# Side-chain recognition between a nanobody and an archaeal DsrE family protein

Target, a DsrE family protein from Archaea: MLMAGKLLVVITSGWDSFERARQGLRIARNLVKGRMVDEVGILFVGPGVTLLDTSVENYGVVERFLKELKEYGVLPRVCHGNLKVYGLENRFDKQLVVADDAATVVAEHISRGFTIATF

Starting nanobody (VHH), 126 residues: EVQLVESGGGVVQPGGSLRLSCAASGFTFNRYVMYWYRQAAGIERELIASIFHEIPIYYVDSVKGRFTISRDNSENTMYLQMNSLRAEDTGLYYCARARGGSPTFTADEEKLAEYWGQGTLVTVSS

Computed backbone of the complex, before any changes:
Amino acid sequence: MLMAGKLLVVITSGWDSFERARQGLRIARNLVKGRMVDEVGILFVGPGVTLLDTSVENYGVVERFLKELKEYGVLPRVCHGNLKVYGLENRFDKQLVVADDAATVVAEHISRGFTIATF
Amino acid sequence: EVQLVESGGGVVQPGGSLRLSCAASGFTFNRYVMYWYRQAAGIERELIASIFHEIPIYYVDSVKGRFTISRDNSENTMYLQMNSLRAEDTGLYYCARARGGSPTFTADEEKLAEYWGQGTLVTVSS
């Protein structure tokens, strides 16, 4: 049996570097749609959490990625500490993203042999 | 020790309803994706639904709109509400726990789960 690998995509870039973040989301989506790897996870941290603010005019672009990923069984995590820093605890869609402790999420993925890529 | 115990199966007429339960122990329940699978005679086990925390993630097309997955993290219990049952829903229903805590896609549905319950039988017949 061939092993295809496991990828955790960590989105660190916010709106001021959105094309970097968008490439991470696009890669994750395409890997899942193409069944090109065994497992894909997504974690938003730092300025990347600002992409999840539902009040931002351009949020719809991010929302489209999140909904598509959920259709394929991917439910991203977001650092709850960074949500607090940015005042977003009540401004993200809890049906599309789960707040969690970022270090715990990373440790869980490391223990399961995931490759980590940051955007 | 991880334990998963299904209950709630039985015999029901077409169009009827059943609610399955999965009592979980031996792990931090809310850290893991939980699954329902089913297996009809002579067929491979099929993933039918998944949930993380209180958020349903996936339903197989054949059960969408009829089945609802849910969980009560305070009671360490997962549920499957099955409505509008059909003969093709007959089978052994398993609850299962993910290998890890992330809700992720994988190409091999049976490799999603690490621990399995014993199964509870659902028979839909007139």
């Amino acid at each position: 049996m061939l092993m295809a690998g496991k990828l955790l995509v960590v989105i660190t870039s916010g709106w001021d570097s959105f094309e970097r973040a968008r490439q991470g989301l696009r890669i994750a989506r395409n890997l899942v749609k193409g069944r090109m790897v065994d497992e894909v996870g997504i974690l938003f941290v730092g300025p990347g959490v600002t992409l999840l603010d539902t009040s931002v005019e351009n949020y719809g672009v991010v929302e489209r990625f999140l909904k598509e990923l959920k259709e394929y069984g991917v439910l991203p995590r977001v650092c709850h500490g960074n949500l607090k820093v940015y005042g977003l605890e009540n401004r993200f869609d809890k049906q599309l993203v789960v707040a969690d402790d970022a270090a715990t999420v990373v440790a869980e993925h490391i223990s399961r042999g995931f490759t980590i890529a940051t955007f | 020790e991880v334990q998963l115990v299904e209950s709630g199966g039985g015999v029901v007429q077409p169009g009827g309803s059943l609610r399955l339960s999965c009592a979980a122990s031996g792990f931090t329940f809310n850290r893991y994706v939980m699954y329902w699978y089913r297996q009809a005679a002579g067929i491979e086990r099929e993933l039918i639904a998944s949930i993380f925390h209180e958020i349903p993630i996936y339903y197989v097309d054949s059960v969408k709109g009829r089945f609802t997955i849910s969980r009560d993290n305070s009671e360490n219990t997962m549920y499957l509400q099955m409505n509008s049952l059909r003969a093709e829903d007959t089978g052994l229903y398993y609850c299962a726990r993910a290998r890890g805590g992330s809700p992720t896609f994988t190409a091999d549905e049976e490799k999603l789960a690490e621990y399995w319950g014993q199964g509870t039988l659902v028979t839909v017949s007139s």

The site spanned strands, loops and helices of the target. The nanobody's CDR2 covered a largely nonpolar patch around target Leu75 and Val98, while CDR1 met the acidic target residues Asp100 and Glu108. CDR3 ran from target His109 and Arg77, across the strand at Glu39 to Gly41, to Val32, Arg35 and Tyr72. Numbering is sequential along each chain and follows no antibody scheme.

All structures and binding outcomes here were computed predictions, and none was measured experimentally. Each design was made from, and compared with, the best one so far, called the baseline.

## 1. Phe52→Ser/Ser102→Gln

In CDR2, Phe52 lay against target Leu75, Arg77 and Val98, while in CDR3, Ser102 hydrogen-bonded to target His109. Predicted binding was greatly reduced, and no reliable pose emerged. Loss of the aromatic ring or crowding at position 102 could have been responsible, but the paired mutations did not separate the two.

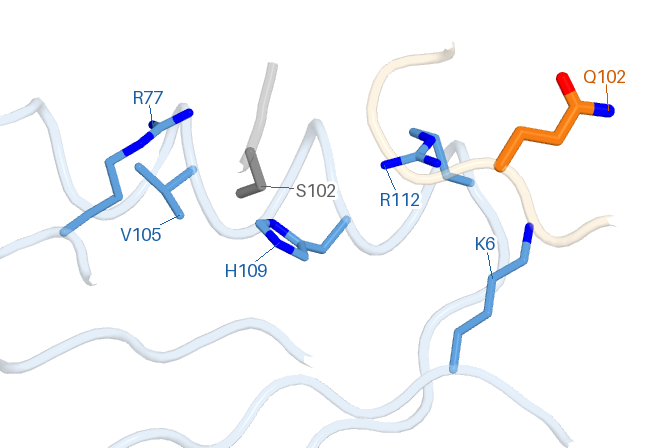
Ser102→Gln overlaid on the baseline pose near target Arg77, His109 and Arg112, with the old side chain gray, the new one orange and target residues blue. The close-ups each come from a single predicted structure, whose polar contacts are dashed; the text counts only contacts that most of the models share.

## 2. Ile55→Arg/Ser102→Asp

Ile55 of CDR2 rested on target Leu75 and Gln95, and Ser102 had its hydrogen bond to target His109. The design was far inferior by the score and could not be placed with confidence. Both mutations introduced charge, and either may have been costly to bury.

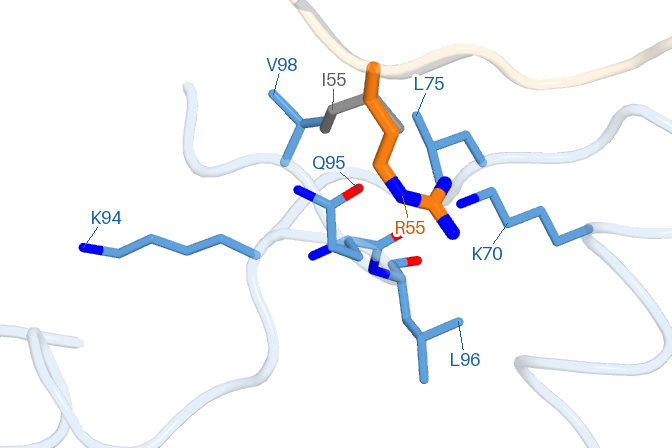
Ile55→Arg overlaid on the baseline pose near target Leu75, Lys94 and Gln95.

## 3. Pro103→Tyr

Pro103 of CDR3 contacted target Leu75 and Arg77 and shared a main-chain hydrogen bond with that leucine. Predicted binding was weaker. The pose became uncertain, perhaps because tyrosine was too large for a position where the two backbones met.

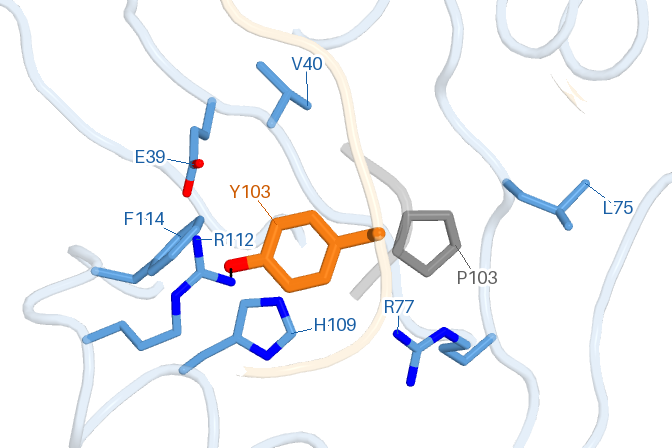
Pro103→Tyr with target Glu39, Leu75 and Arg77.

## 4. His53→Arg/Gly101→Pro

His53 of CDR2 only grazed target Val98, and Gly101 of CDR3 hydrogen-bonded through its backbone to target Arg77. Predicted binding improved, and this design became the baseline.

Arg53 lay against target Val98, hydrogen-bonded to the backbone of target Ala99 and formed a salt bridge with target Asp100, although it also approached the like charge of target Arg77. Pro101 rested on target Glu108 and Arg112, and binder Phe105 gained contact with target Val40. The new charge pair, a stiffer CDR3 or both may have contributed.

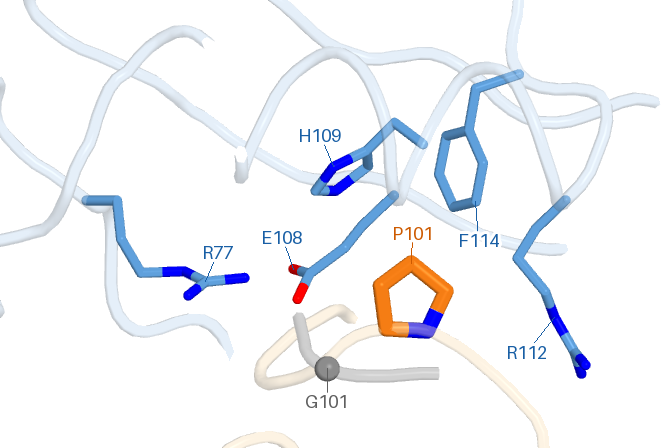
Gly101→Pro with target Arg77, Glu108 and Arg112.

## 5. Ser102→Leu

In the new baseline, Ser102 made only glancing contact with target Arg77. With leucine, predicted binding was much weaker and the complex was poorly defined. Light contact evidently did not imply free space, and the loop may have had no room for a larger side chain.

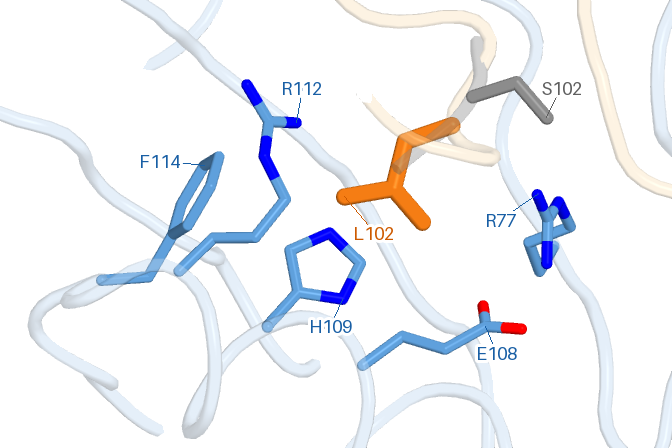
Ser102→Leu with target Arg77, Glu108 and His109.

## 6. Ala107→Glu

Ala107 of CDR3 sat against target Asp38, its backbone hydrogen-bonded to target Arg35 and to the main chain of that aspartate. The mutation sharply reduced predicted binding and left no dependable pose. A longer, negative side chain probably suited this close approach to an acidic residue poorly.

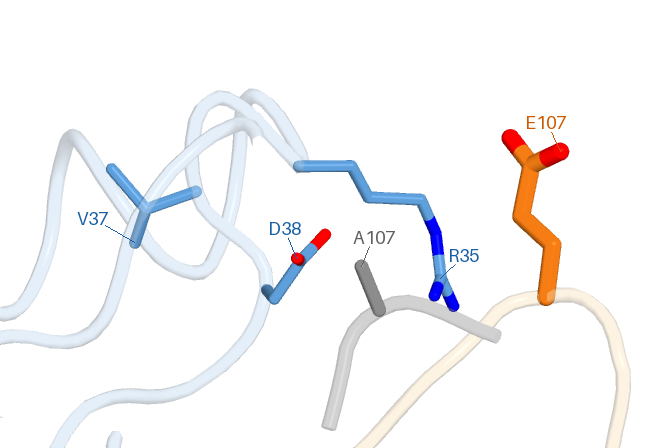
Ala107→Glu overlaid on the baseline pose near target Arg35, Val37 and Asp38.

## 7. Phe52→Tyr

This mutation added a hydroxyl to the ring covering target Leu75, Arg77 and Val98. Predicted binding was essentially unchanged, and the baseline kept phenylalanine.

Tyr52 retained contact with target Leu75 and Val98 and hydrogen-bonded to target Arg77. Further hydrogen bonds linked the backbone of binder Pro101 to target Arg112, and binder Ser102 to target Glu108. These bonds may only have repaid the cost of taking polar groups out of water.

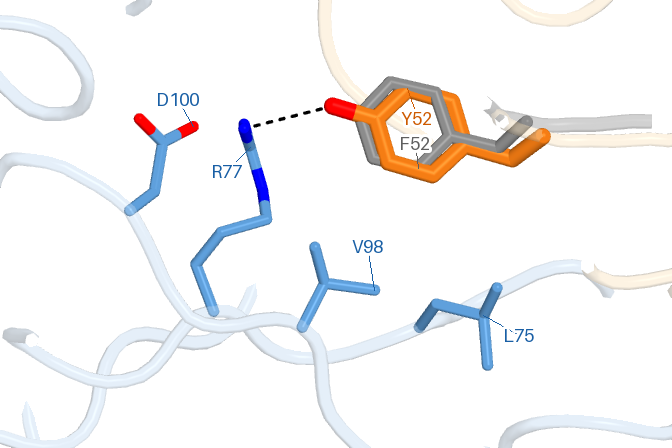
Phe52→Tyr with target Leu75, Arg77, Val98 and Asp100.

## 8. Phe52→Val

The same ring over target Leu75, Arg77 and Val98 was exchanged for a small, branched side chain. The result was far inferior by the score, with no trustworthy pose. Since tyrosine had been tolerated, the patch appeared to need the reach and flat face of an aromatic ring, beyond nonpolar character alone.

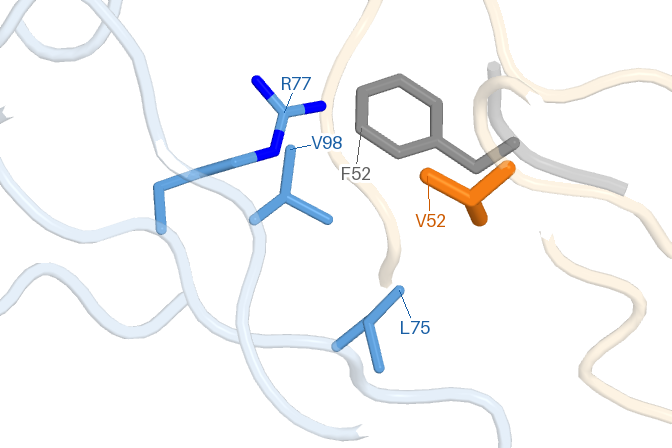
Phe52→Val with target Leu75, Arg77 and Val98.

## 9. Pro103→Ala

Pro103 touched target Leu75 and Arg77 and was joined to the former by a main-chain hydrogen bond. Alanine gave stronger predicted binding and was carried forward.

Ala103 still contacted target Leu75, though the hydrogen bond and the contact with target Arg77 were absent from this model. Binder Arg53 also no longer lay close to that arginine. Relief of this repulsion, or a loop that settled more easily around a small residue, could explain the gain, and the latter would also fit the tyrosine result.

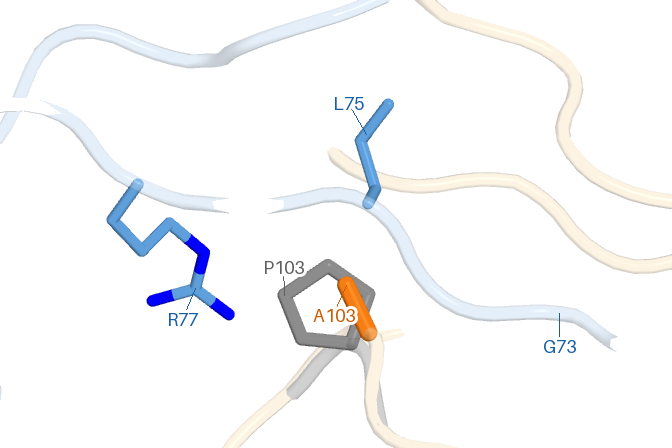
Pro103→Ala with target Gly73, Leu75 and Arg77.

## 10. Pro101→Lys

Pro101 now nestled against target Glu108, His109, Arg112 and Phe114. Predicted binding was greatly reduced by lysine, and the nanobody's placement became uncertain. Although target Glu108 offered a possible partner, repulsion from target Arg112 or loss of the compact proline ring may have mattered more.

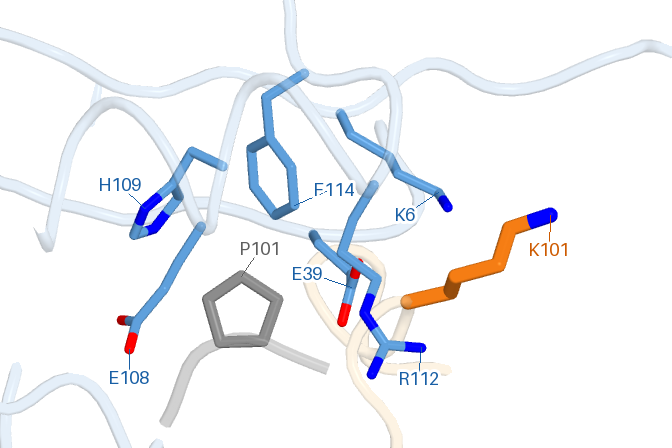
Pro101→Lys overlaid on the baseline pose near target Glu108, His109, Arg112 and Phe114.

## 11. Ile57→Glu/Pro101→Leu

Ile57 of CDR2 covered target Gly73 and Leu75, while Pro101 met target Glu108, His109, Arg112 and Phe114. This pair gave much weaker predicted binding and no well-defined complex. A charge on the nonpolar patch and extra bulk at position 101 were both plausible causes, but neither was tested alone.

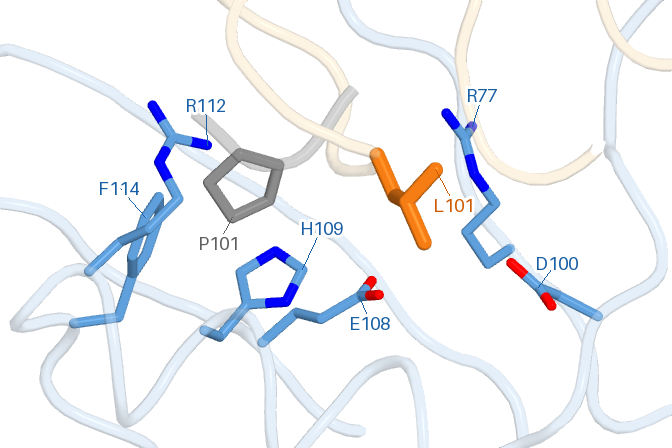
Pro101→Leu with target Glu108, His109, Arg112 and Phe114.

## 12. Arg31→Ser

Arg31 of CDR1 formed salt bridges with target Asp100 and Glu108 while lying near the like-charged target Arg77. By the score, the serine design was far inferior. No reliable pose remained, suggesting that attraction to the acidic residues had outweighed the nearby repulsion.

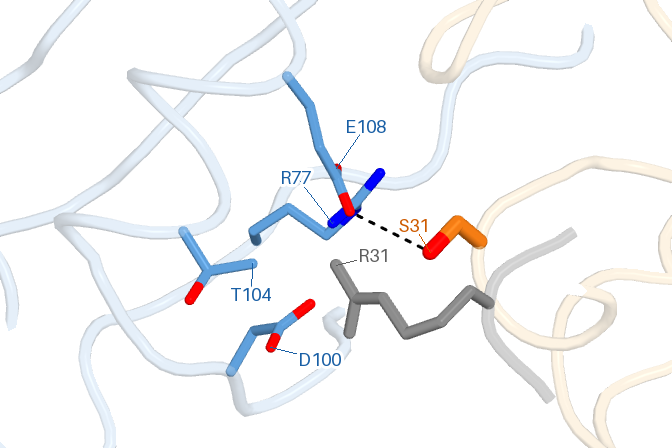
Arg31→Ser with target Arg77, Asp100 and Glu108.

## 13. Ser102→Gly

Ser102, which merely brushed target Arg77, lost its side chain. Predicted binding was greatly improved, and the design became the baseline.

Gly102 touched target Arg77 just as lightly, but its neighbors' contacts shifted. Binder Thr104 regained a hydrogen bond to target Glu39, and binder Ala107 regained contact with target Asp38. Target Arg112 lost its contact with binder Pro101 and its hydrogen bond to the backbone of binder Arg99. These exchanges did not readily explain so large a gain. Glycine may have allowed a tight backbone conformation that side chains hindered, consistent with the poor showing of designs carrying leucine, glutamine or aspartate here.

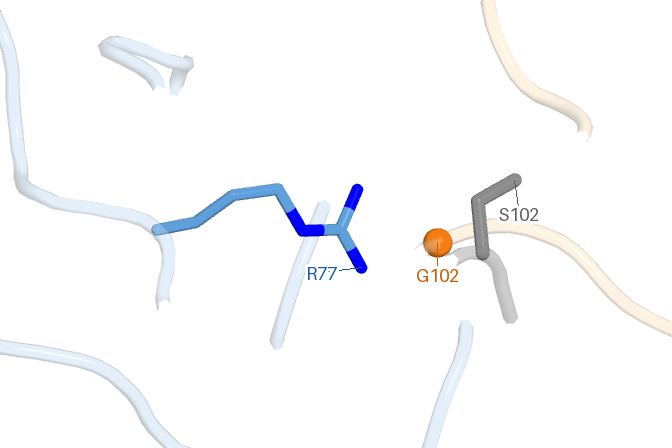
Ser102→Gly with target Arg77.

## 14. Ala107→Tyr

Ala107 lay against target Asp38, with backbone hydrogen bonds to it and to target Arg35. Tyrosine made predicted binding much weaker.

Tyr107 leaned on target Arg35 but lacked those hydrogen bonds. Binder Thr104 lost contact with target Gly41 and met target Phe114, while binder Phe105 parted from target Val40. As may have happened with glutamate, the added bulk probably displaced the loop.

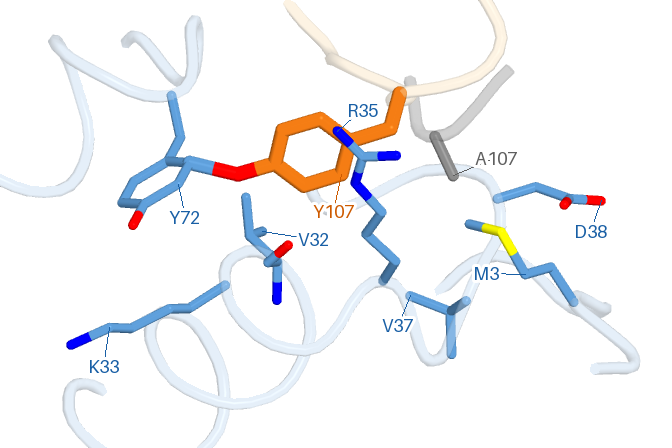
Ala107→Tyr with target Arg35, Val37 and Asp38.

## 15. Thr104→Trp

Binder Thr104, in CDR3, hydrogen-bonded to target Glu39 and fitted against target Val40 and Gly41. The design proved far inferior by the score.

Trp104 contacted target Glu39, His109, Arg112 and Phe114, but the hydrogen bond and the fit against target Val40 and Gly41 were gone. Binder Arg99 also came near the like charge of target Arg112. The broad ring apparently could not replace a snug polar fit at the strand.

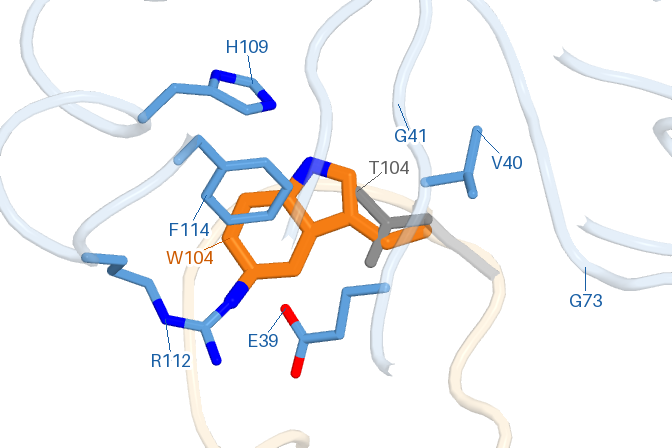
Thr104→Trp with target Glu39, His109, Arg112 and Phe114.

## The resulting interface

The best was design 13, which carried His53→Arg/Gly101→Pro/Ser102→Gly/Pro103→Ala and had far stronger predicted binding than the starting nanobody.

Final sequence: EVQLVESGGGVVQPGGSLRLSCAASGFTFNRYVMYWYRQAAGIERELIASIFREIPIYYVDSVKGRFTISRDNSENTMYLQMNSLRAEDTGLYYCARARGPGATFTADEEKLAEYWGQGTLVTVSS

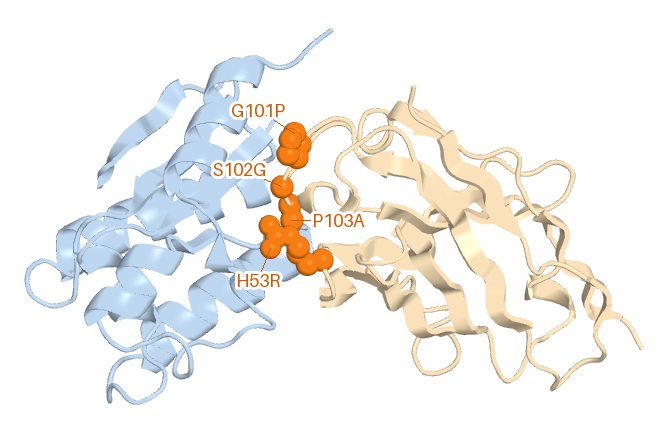
The whole final complex, with the target pale blue, the binder pale orange and the side chains that differ from the start as orange spheres.

The predictions favored an aromatic ring at binder position 52, with nonpolar Ile55 and Ile57 completing the cover over target Leu75. They also favored arginine at binder position 31, facing target Asp100 and Glu108. Binder Arg53 joined this charge network, although its benefit was seen only together with Pro101.

In CDR3, the predictions favored compact residues: proline at 101, glycine at 102, alanine at 103 and 107, and threonine at 104. These appeared to let the loop's backbone hydrogen-bond to the target's main chain at Leu75, Val40 and Asp38, while binder Phe105, never varied, lay against target Val32, Arg35, Val40 and Tyr72. The changes to avoid, by these predictions, were removing the ring at 52, removing the arginine at 31, and placing long or bulky side chains at the compact CDR3 positions.